A minibinder against a Streptomyces WXG100 protein

The surface covered by the binder was mostly helical, with exposed tryptophan and tyrosine rings in the middle, arginines and some acidic residues around them, and a proline and histidines at one end. It belonged to a WXG100 family type VII secretion target from Streptomyces. All structures and outcomes here were computed, so the effects on binding are plausible predictions and were never measured.

The target sequence: MAHTLDELVAMQRAADQARNRVEELRDSFGPPAHHTWTDVQTDTYETAWRAWRDLARDVQAAVTRYAKDEEKPRNAVEEEVRRTARHPPPAP

The starting binder, a helical protein of 94 residues: MSKKEEEKEILKELIKYAKEIVSAKSDEELEKIIEEAAKKFGKNIAFKISAAAMEFLLELDADSEESEEEIAEKFFIELLDILDEVKEKRRKKQ

Computed backbone of the complex, before any changes:
Amino acid sequence: MAHTLDELVAMQRAADQARNRVEELRDSFGPPAHHTWTDVQTDTYETAWRAWRDLARDVQAAVTRYAKDEEKPRNAVEEEVRRTARHPPPAP
Amino acid sequence: MSKKEEEKEILKELIKYAKEIVSAKSDEELEKIIEEAAKKFGKNIAFKISAAAMEFLLELDADSEESEEEIAEKFFIELLDILDEVKEKRRKKQ
């Protein structure tokens, strides 16, 4: 059973939230090229990064399946999902 | 080997591991690449290569006005910073 477009958008938002978490940790800990991270900082960052990657892979698979099922270009579906997730309509 | 040639060799290895990390398709493959980098450079440097590769992937995924080329240049600059750290660690061991 394929996902709806609304479900793809929700998945993309979850992936984006995970991406933001990774960037927040990097900003908080300082760039690793210029800082020595503790073992705890390293483990925390890697856990967050793996969570983002897993969610991103799920989105990509779902987008691919949705595009196939709807007979739409994959790039068009991906752009629609990303745009909608990242640029929600204004609240009433 | 001259210091300039050694620098180039270190940079080539950093780039190699970074590219492999970017291209890894499974957690098992990724962990193997990081472990090999750690054998070569130590865990701290291997982690820094991984973090640079991850930032590159995160920036490619973002809605950025930066081109892929600009994002790749930032990635390369991070690798040069890591190279400086490798050189400093080897100097201190002498």

At the start, the binder's third helix laid Phe47, Met54, Leu57 and Leu58 along the target's aromatic rings, while acidic side chains paired with the surrounding arginines. Each design carried mutations in the binder and was compared with the best design up to that point, the reference.

The first design put tyrosine in place of Asp27 and tryptophan in place of Glu31, and it ranked far lower than the start. These acids on the second helix had formed salt bridges with the target's Arg53 and Arg50, respectively. With bulky neutral rings there, the binder could not be placed reliably, perhaps because of crowding or the lost charge pairs. The start remained the reference.

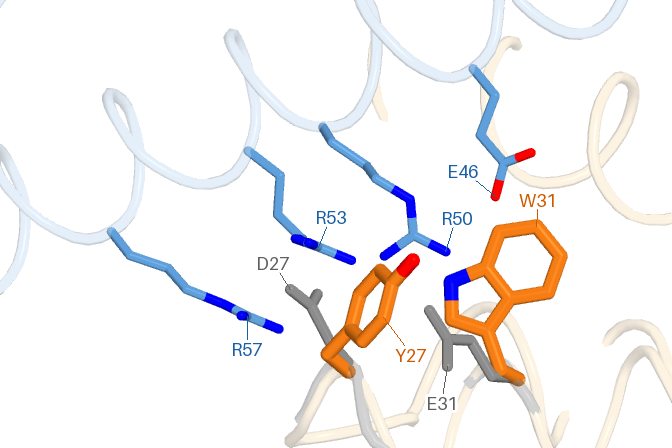
Tyrosine in place of Asp27 and tryptophan in place of Glu31, overlaid on the reference pose, with old side chains gray, new ones orange, and target Arg50, Arg53 and Arg57 blue. Throughout, dashed lines are the polar contacts of just the one model drawn; the text goes by what most predictions agree on, which may be fewer bonds.

Histidine in place of Met54, with valine in place of Leu58, came out ahead in the prediction. Both sat on the third helix. The histidine kept methionine's contact with the target's Trp49, and it also touched and hydrogen bonded to Arg53. Valine retained leucine's target neighbours, Arg19, Val22 and Trp52, and added Glu23. A ring able to both pack and hydrogen bond may have suited this mixed surface, though either mutation could have supplied the gain. This became the reference.

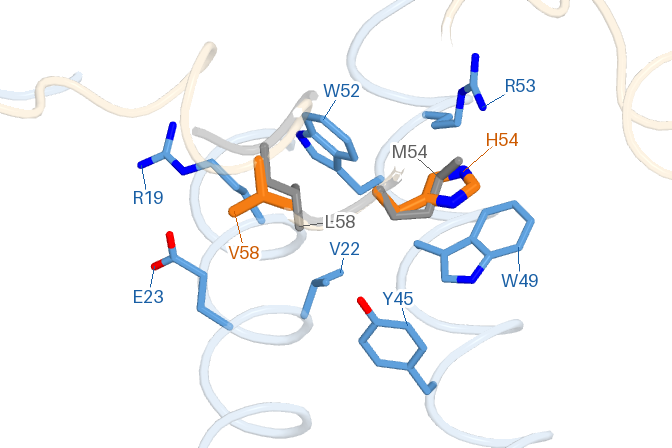
Histidine in place of Met54 and valine in place of Leu58, with target Arg19, Trp49, Trp52 and Arg53.

Tryptophan in place of Ala24 and serine in place of Glu78 gave a predicted loss and were dropped. The backbone of Ala24, in a binder loop, had hydrogen bonded to the target's Arg53, and Glu78, on the fourth helix, had paired with the target's Arg26. The new arrangement was uncertain, so added bulk and a missing salt bridge were only possible explanations.

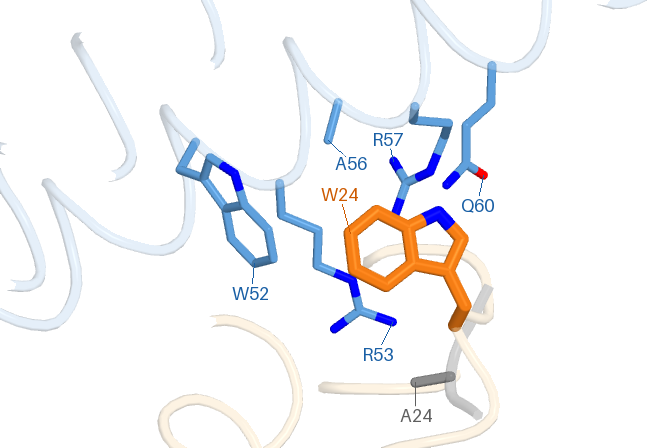
Tryptophan in place of Ala24, near target Trp52, Arg53 and Arg57.

With glutamate in place of both Lys25 and Leu30, the design ranked higher. The loop lysine had only grazed the target's Arg57, whereas Glu25 made a backbone hydrogen bond to it. On the second helix, Glu30 still lay against the target's Trp49 and added a salt bridge to Arg57. Hydrogen bonds to the target's Arg53 disappeared from the binder's Ile21, Val22 and His54, but extra negative charge near the arginines plausibly compensated. Both mutations were carried forward.

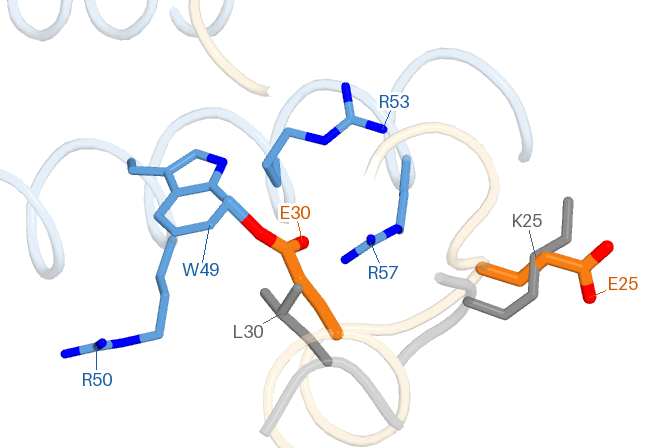
Glutamate in place of Lys25 and Leu30, with target Trp49, Arg53 and Arg57.

A large predicted loss followed from tryptophan in place of Ser26 and leucine in place of Ser50. The first serine, in a loop, had brushed the target's Arg57, and the second, on the third helix, had rested against its Trp49. No dependable complex emerged, possibly because one or both sites lacked room. The reference stood.

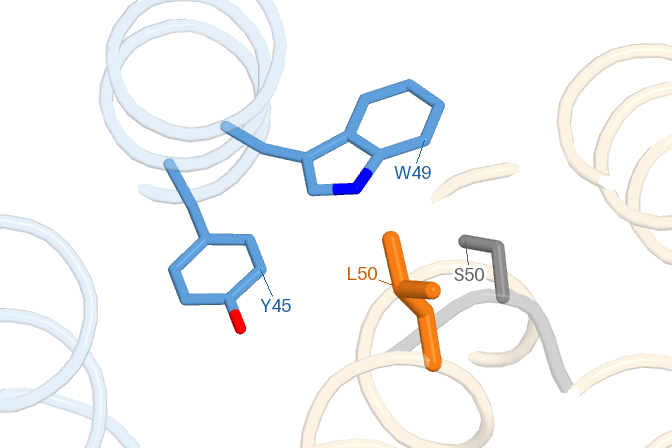
Leucine in place of Ser50, beside target Tyr45 and Trp49.

Histidine in place of Asp27, on its own, brought a predicted gain. In the reference, the aspartate had paired with the target's Arg57 but also sat near its negatively charged Asp54. Histidine hydrogen bonded to that aspartate and lay against it and Arg50, apparently turning a repulsion into a favorable contact. Nearby, the binder's Glu30 went from packing against the target's Trp49 to hydrogen bonding with it, while the binder's His54 and Leu57 settled against target Tyr45 and Trp49, respectively. The histidine was kept.

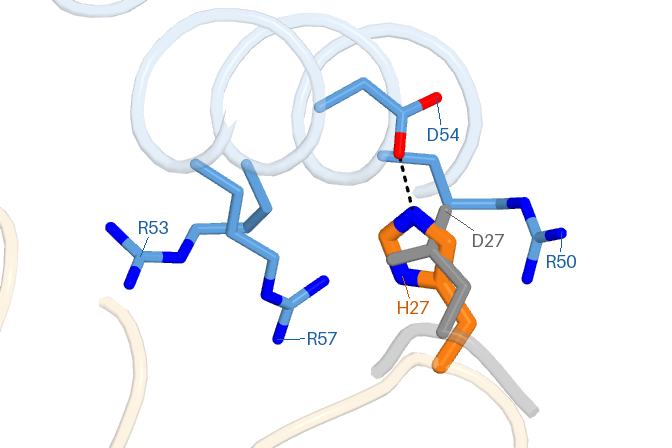
Histidine in place of Asp27, among target Arg50, Arg53, Asp54 and Arg57.

Arginine in place of Glu31, together with proline in place of Asp61, came out far behind and was discarded. The binder's Glu31 had paired with the target's Arg50, which an arginine would tend to repel. Its Asp61, near the end of the third helix, had formed salt bridges with target Arg19, Arg82 and Arg86. Proline offered no charge and may have distorted the helix. Either change could explain why the prediction found no convincing fit.

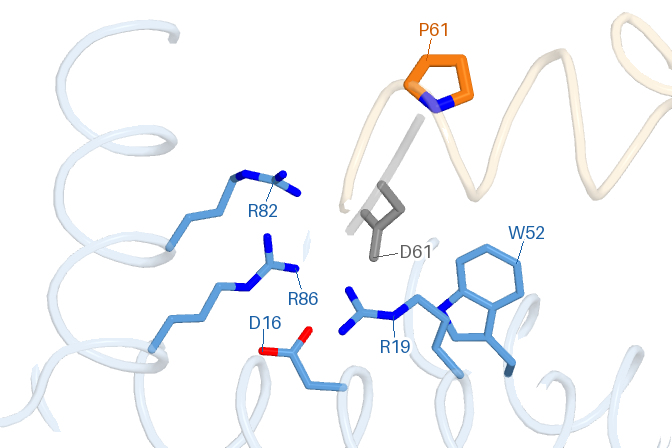
Proline in place of Asp61, overlaid on the reference pose, with target Arg19, Arg82 and Arg86.

The design with aspartate in place of His27 and glutamine in place of His54 ranked far lower. It gave up the histidine facing the target's Asp54, as well as the one that by now packed and hydrogen bonded with its Tyr45 and Trp49, and the binder's position became uncertain. Earlier references had tolerated Asp27, which cast suspicion on the glutamine or the combination. Both histidines stayed.

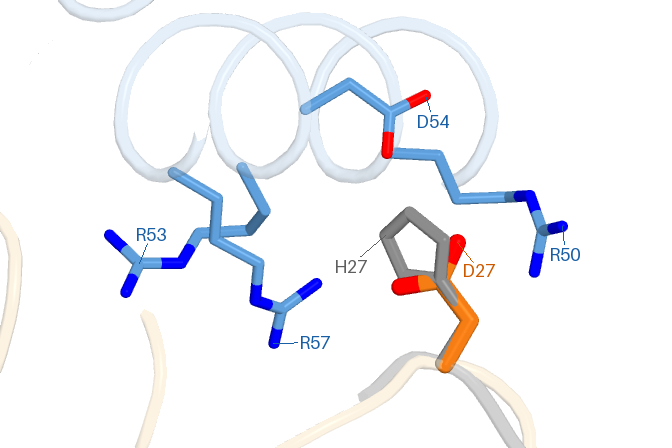
Aspartate in place of His27, overlaid on the reference pose, with target Arg50, Asp54 and Arg57.

Tyrosine in place of His54 and glutamate in place of Asp63 produced a large predicted loss, and neither was kept. The binder's Asp63, in a loop, had paired with the target's Arg82 and Arg86. Glutamate preserved that charge with a longer reach, while tyrosine brought a larger ring to the site beside target Tyr45 and Trp49. The ring seemed the likelier problem, but there was no trustworthy structure to check.

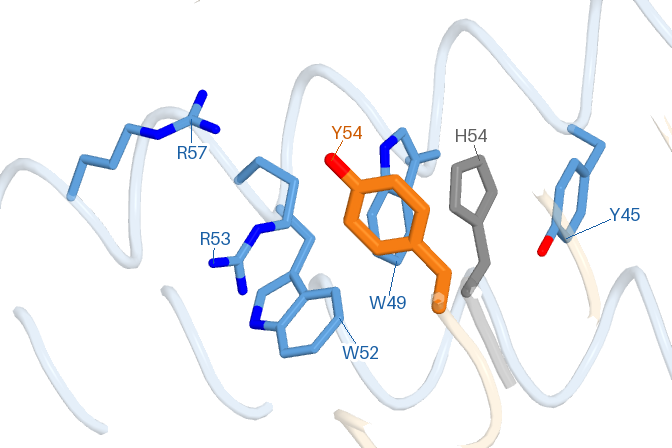
Tyrosine in place of His54, overlaid on the reference pose, with target Tyr45, Trp49 and Trp52.

Aspartate in place of Glu31, leucine in place of Glu59 and lysine in place of Ile77 together ranked higher and became the reference. The shorter acid kept the salt bridge to the target's Arg50. On the third helix, Leu59 just reached the target's Glu23, where glutamate had made no lasting contact, and position 77 on the fourth helix had no stable target partner before or after. These contacts did not explain the gain.

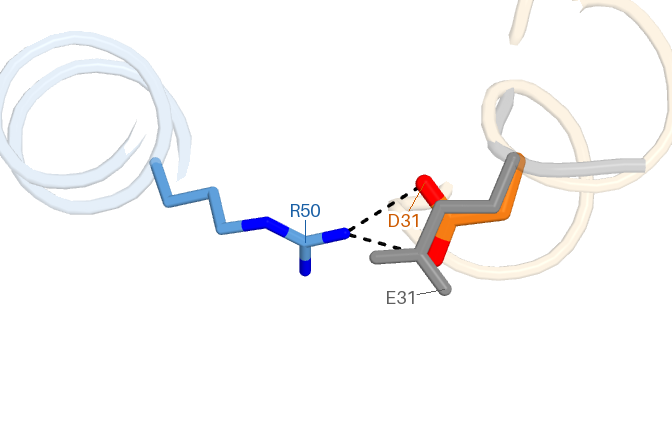
Aspartate in place of Glu31, opposite target Arg50.

Arginine in place of His27 came out behind in the prediction. It still lay against the target's Arg50 and made a salt bridge with its Asp54, but other contacts shifted. The binder's Glu30 traded its hydrogen bond to target Trp49 for salt bridges with Arg53 and Arg57, and the binder's Glu25 and His54 lost hydrogen bonds to target Arg57 and Tyr45. The new charge pairs apparently did not repay those losses, and His27 remained.

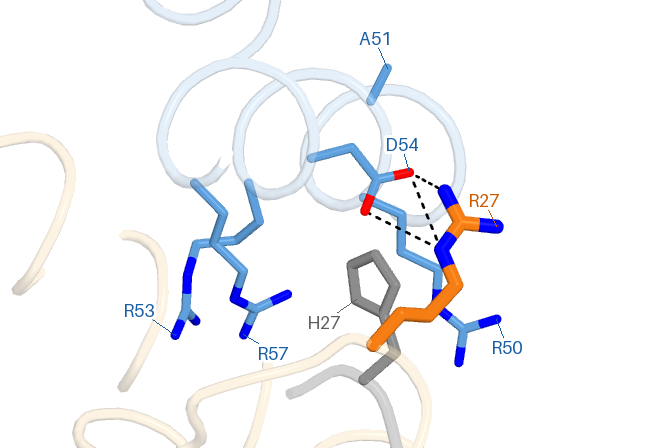
Arginine in place of His27, with target Arg50, Arg53, Asp54 and Arg57.

Combining arginine in place of Glu25, phenylalanine in place of Glu30 and alanine in place of Lys48 led to a large predicted loss. The glutamates had hydrogen bonded to the target's Arg57 and Trp49, and the lysine, on the third helix, had leaned on its Pro32. The binder no longer docked convincingly. Making it more positive beside the target's arginines may have contributed. All three mutations were dropped.

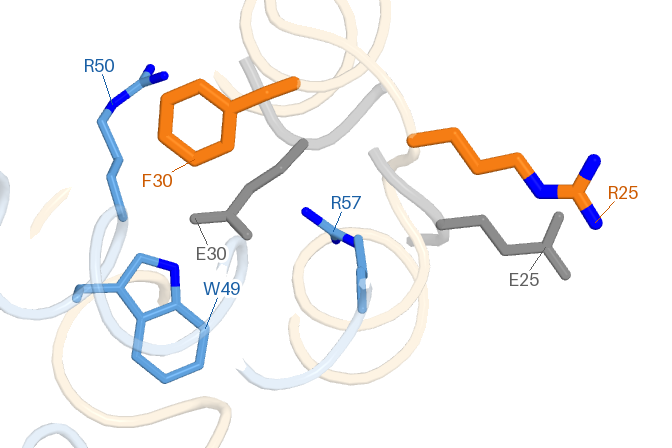
Arginine in place of Glu25 and phenylalanine in place of Glu30, overlaid on the reference pose, with target Trp49, Arg50 and Arg57.

Tryptophan in place of His54, with nothing else changed, ranked far lower and was set aside. This mutation alone was enough to leave the binder without a reliable placement. Histidine had fitted against the target's Tyr45 and Trp49 and hydrogen bonded to both. Tryptophan was probably too large, and its single ring nitrogen was unlikely to reproduce those bonds.

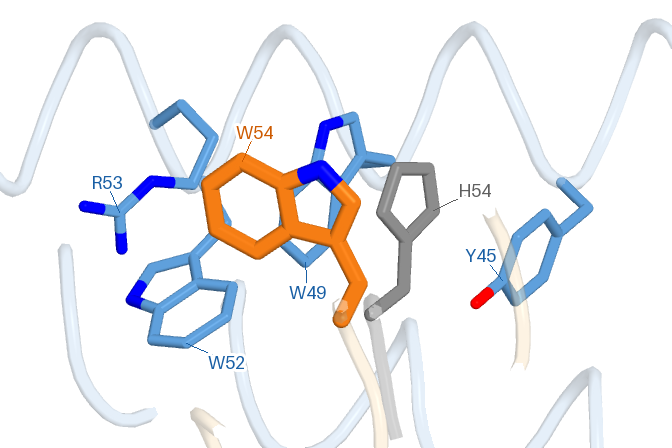
Tryptophan in place of His54, overlaid on the reference pose, with target Tyr45, Trp49 and Trp52.

Aspartate in place of Glu55 and alanine in place of Glu68 fell far behind in the prediction, leaving the reference unchanged. On the third helix, Glu55 had lain along the target's Arg26 and formed a salt bridge with it, despite the target's nearby Glu23. Glu68, on the binder's fourth helix, had no persistent target contact. The resulting complex was too uncertain to reveal a cause.

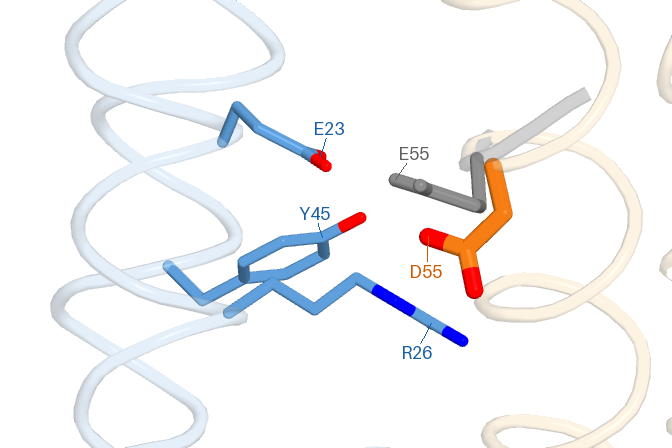
Aspartate in place of Glu55, overlaid on the reference pose, with target Glu23, Arg26 and Tyr45.

A design with methionine in place of His54, aspartate in place of Glu55 and glutamate in place of Ala62 ranked lower and was not kept. Methionine touched the target's Trp49 and Arg53 but lacked histidine's hydrogen bonds. Glu62, at the end of the third helix, made fuller contact with the target's Arg19 than alanine had, yet approached the like charge of its Glu23. Either could have been costly. The binder's Asp55 still paired with target Arg26, so the shorter acid did not necessarily break that bridge.

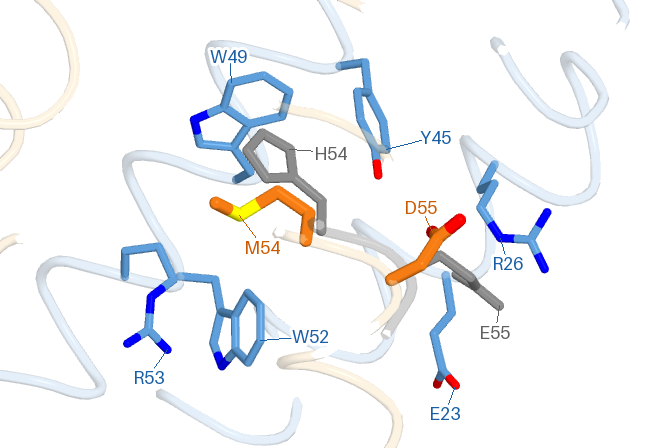
Methionine in place of His54 and aspartate in place of Glu55, with target Arg26, Tyr45, Trp49 and Arg53.

Glutamate in place of Ser64 and valine in place of Glu85 yielded a predicted gain, and both were kept. Loop position 64 had no regular contact with the target in either form. Val85, on the fourth helix, lightly touched the target's Ala33, where glutamate had made no lasting contact, and the binder's Lys48 gained a hydrogen bond to the backbone of target His35. These small changes left the cause unclear.

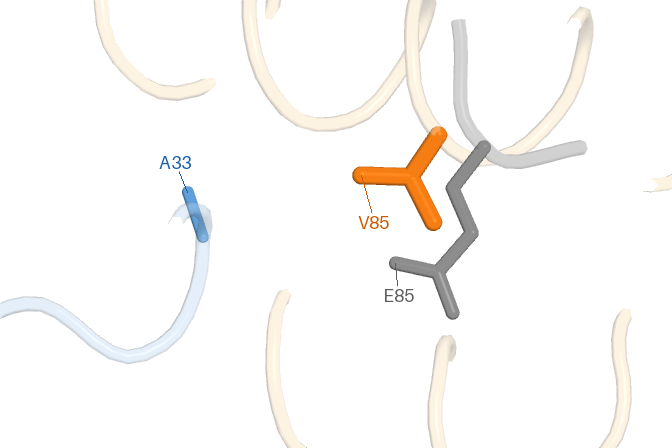
Valine in place of Glu85, near target Ala33.

That design was the best overall and ranked far higher than the start in the prediction. Its sequence: MSKKEEEKEILKELIKYAKEIVSAESHEEEDKIIEEAAKKFGKNIAFKISAAAHEFLVLLDADEEESEEEIAEKFFKELLDILDVVKEKRRKKQ

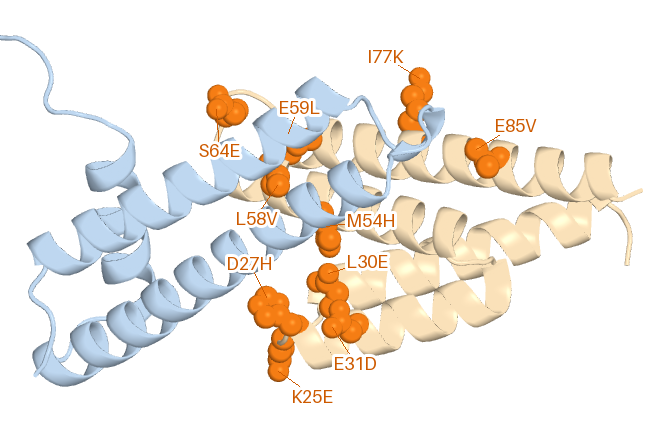
The final complex, with the target pale blue, the binder pale orange, and side chains that differ from the start as orange spheres.

Taken together, the predictions favored a binder with a hydrophobic strip along its third helix: Phe47 against the target's Pro32, Trp37 and Tyr45, Leu57 against its Trp49, and Val58 against its Trp52. Phe47 and Leu57 were never varied, so their roles rested on contacts alone. Histidine was the preferred side chain among those tried at binder position 54, where it packed and hydrogen bonded with target Tyr45 and Trp49, and at position 27, where it hydrogen bonded to target Asp54.

Around that strip, the predictions favored acids facing the target's arginines: the binder's Asp31 opposite Arg50, Glu55 and Glu78 opposite Arg26, and Asp61 among Arg19, Arg82 and Arg86. The binder's Glu30 and the backbone of its Glu25 added hydrogen bonds to target Trp49 and Arg57. The clearest things to avoid, each tested alone, were tryptophan at binder position 54 and arginine at position 27. With less certainty, because the mutations came in groups, the predictions also disfavored large aromatic side chains at the binder sites tried from 24 to 31, and the removal of acids such as those at 31, 61 and 78 from their arginine partners.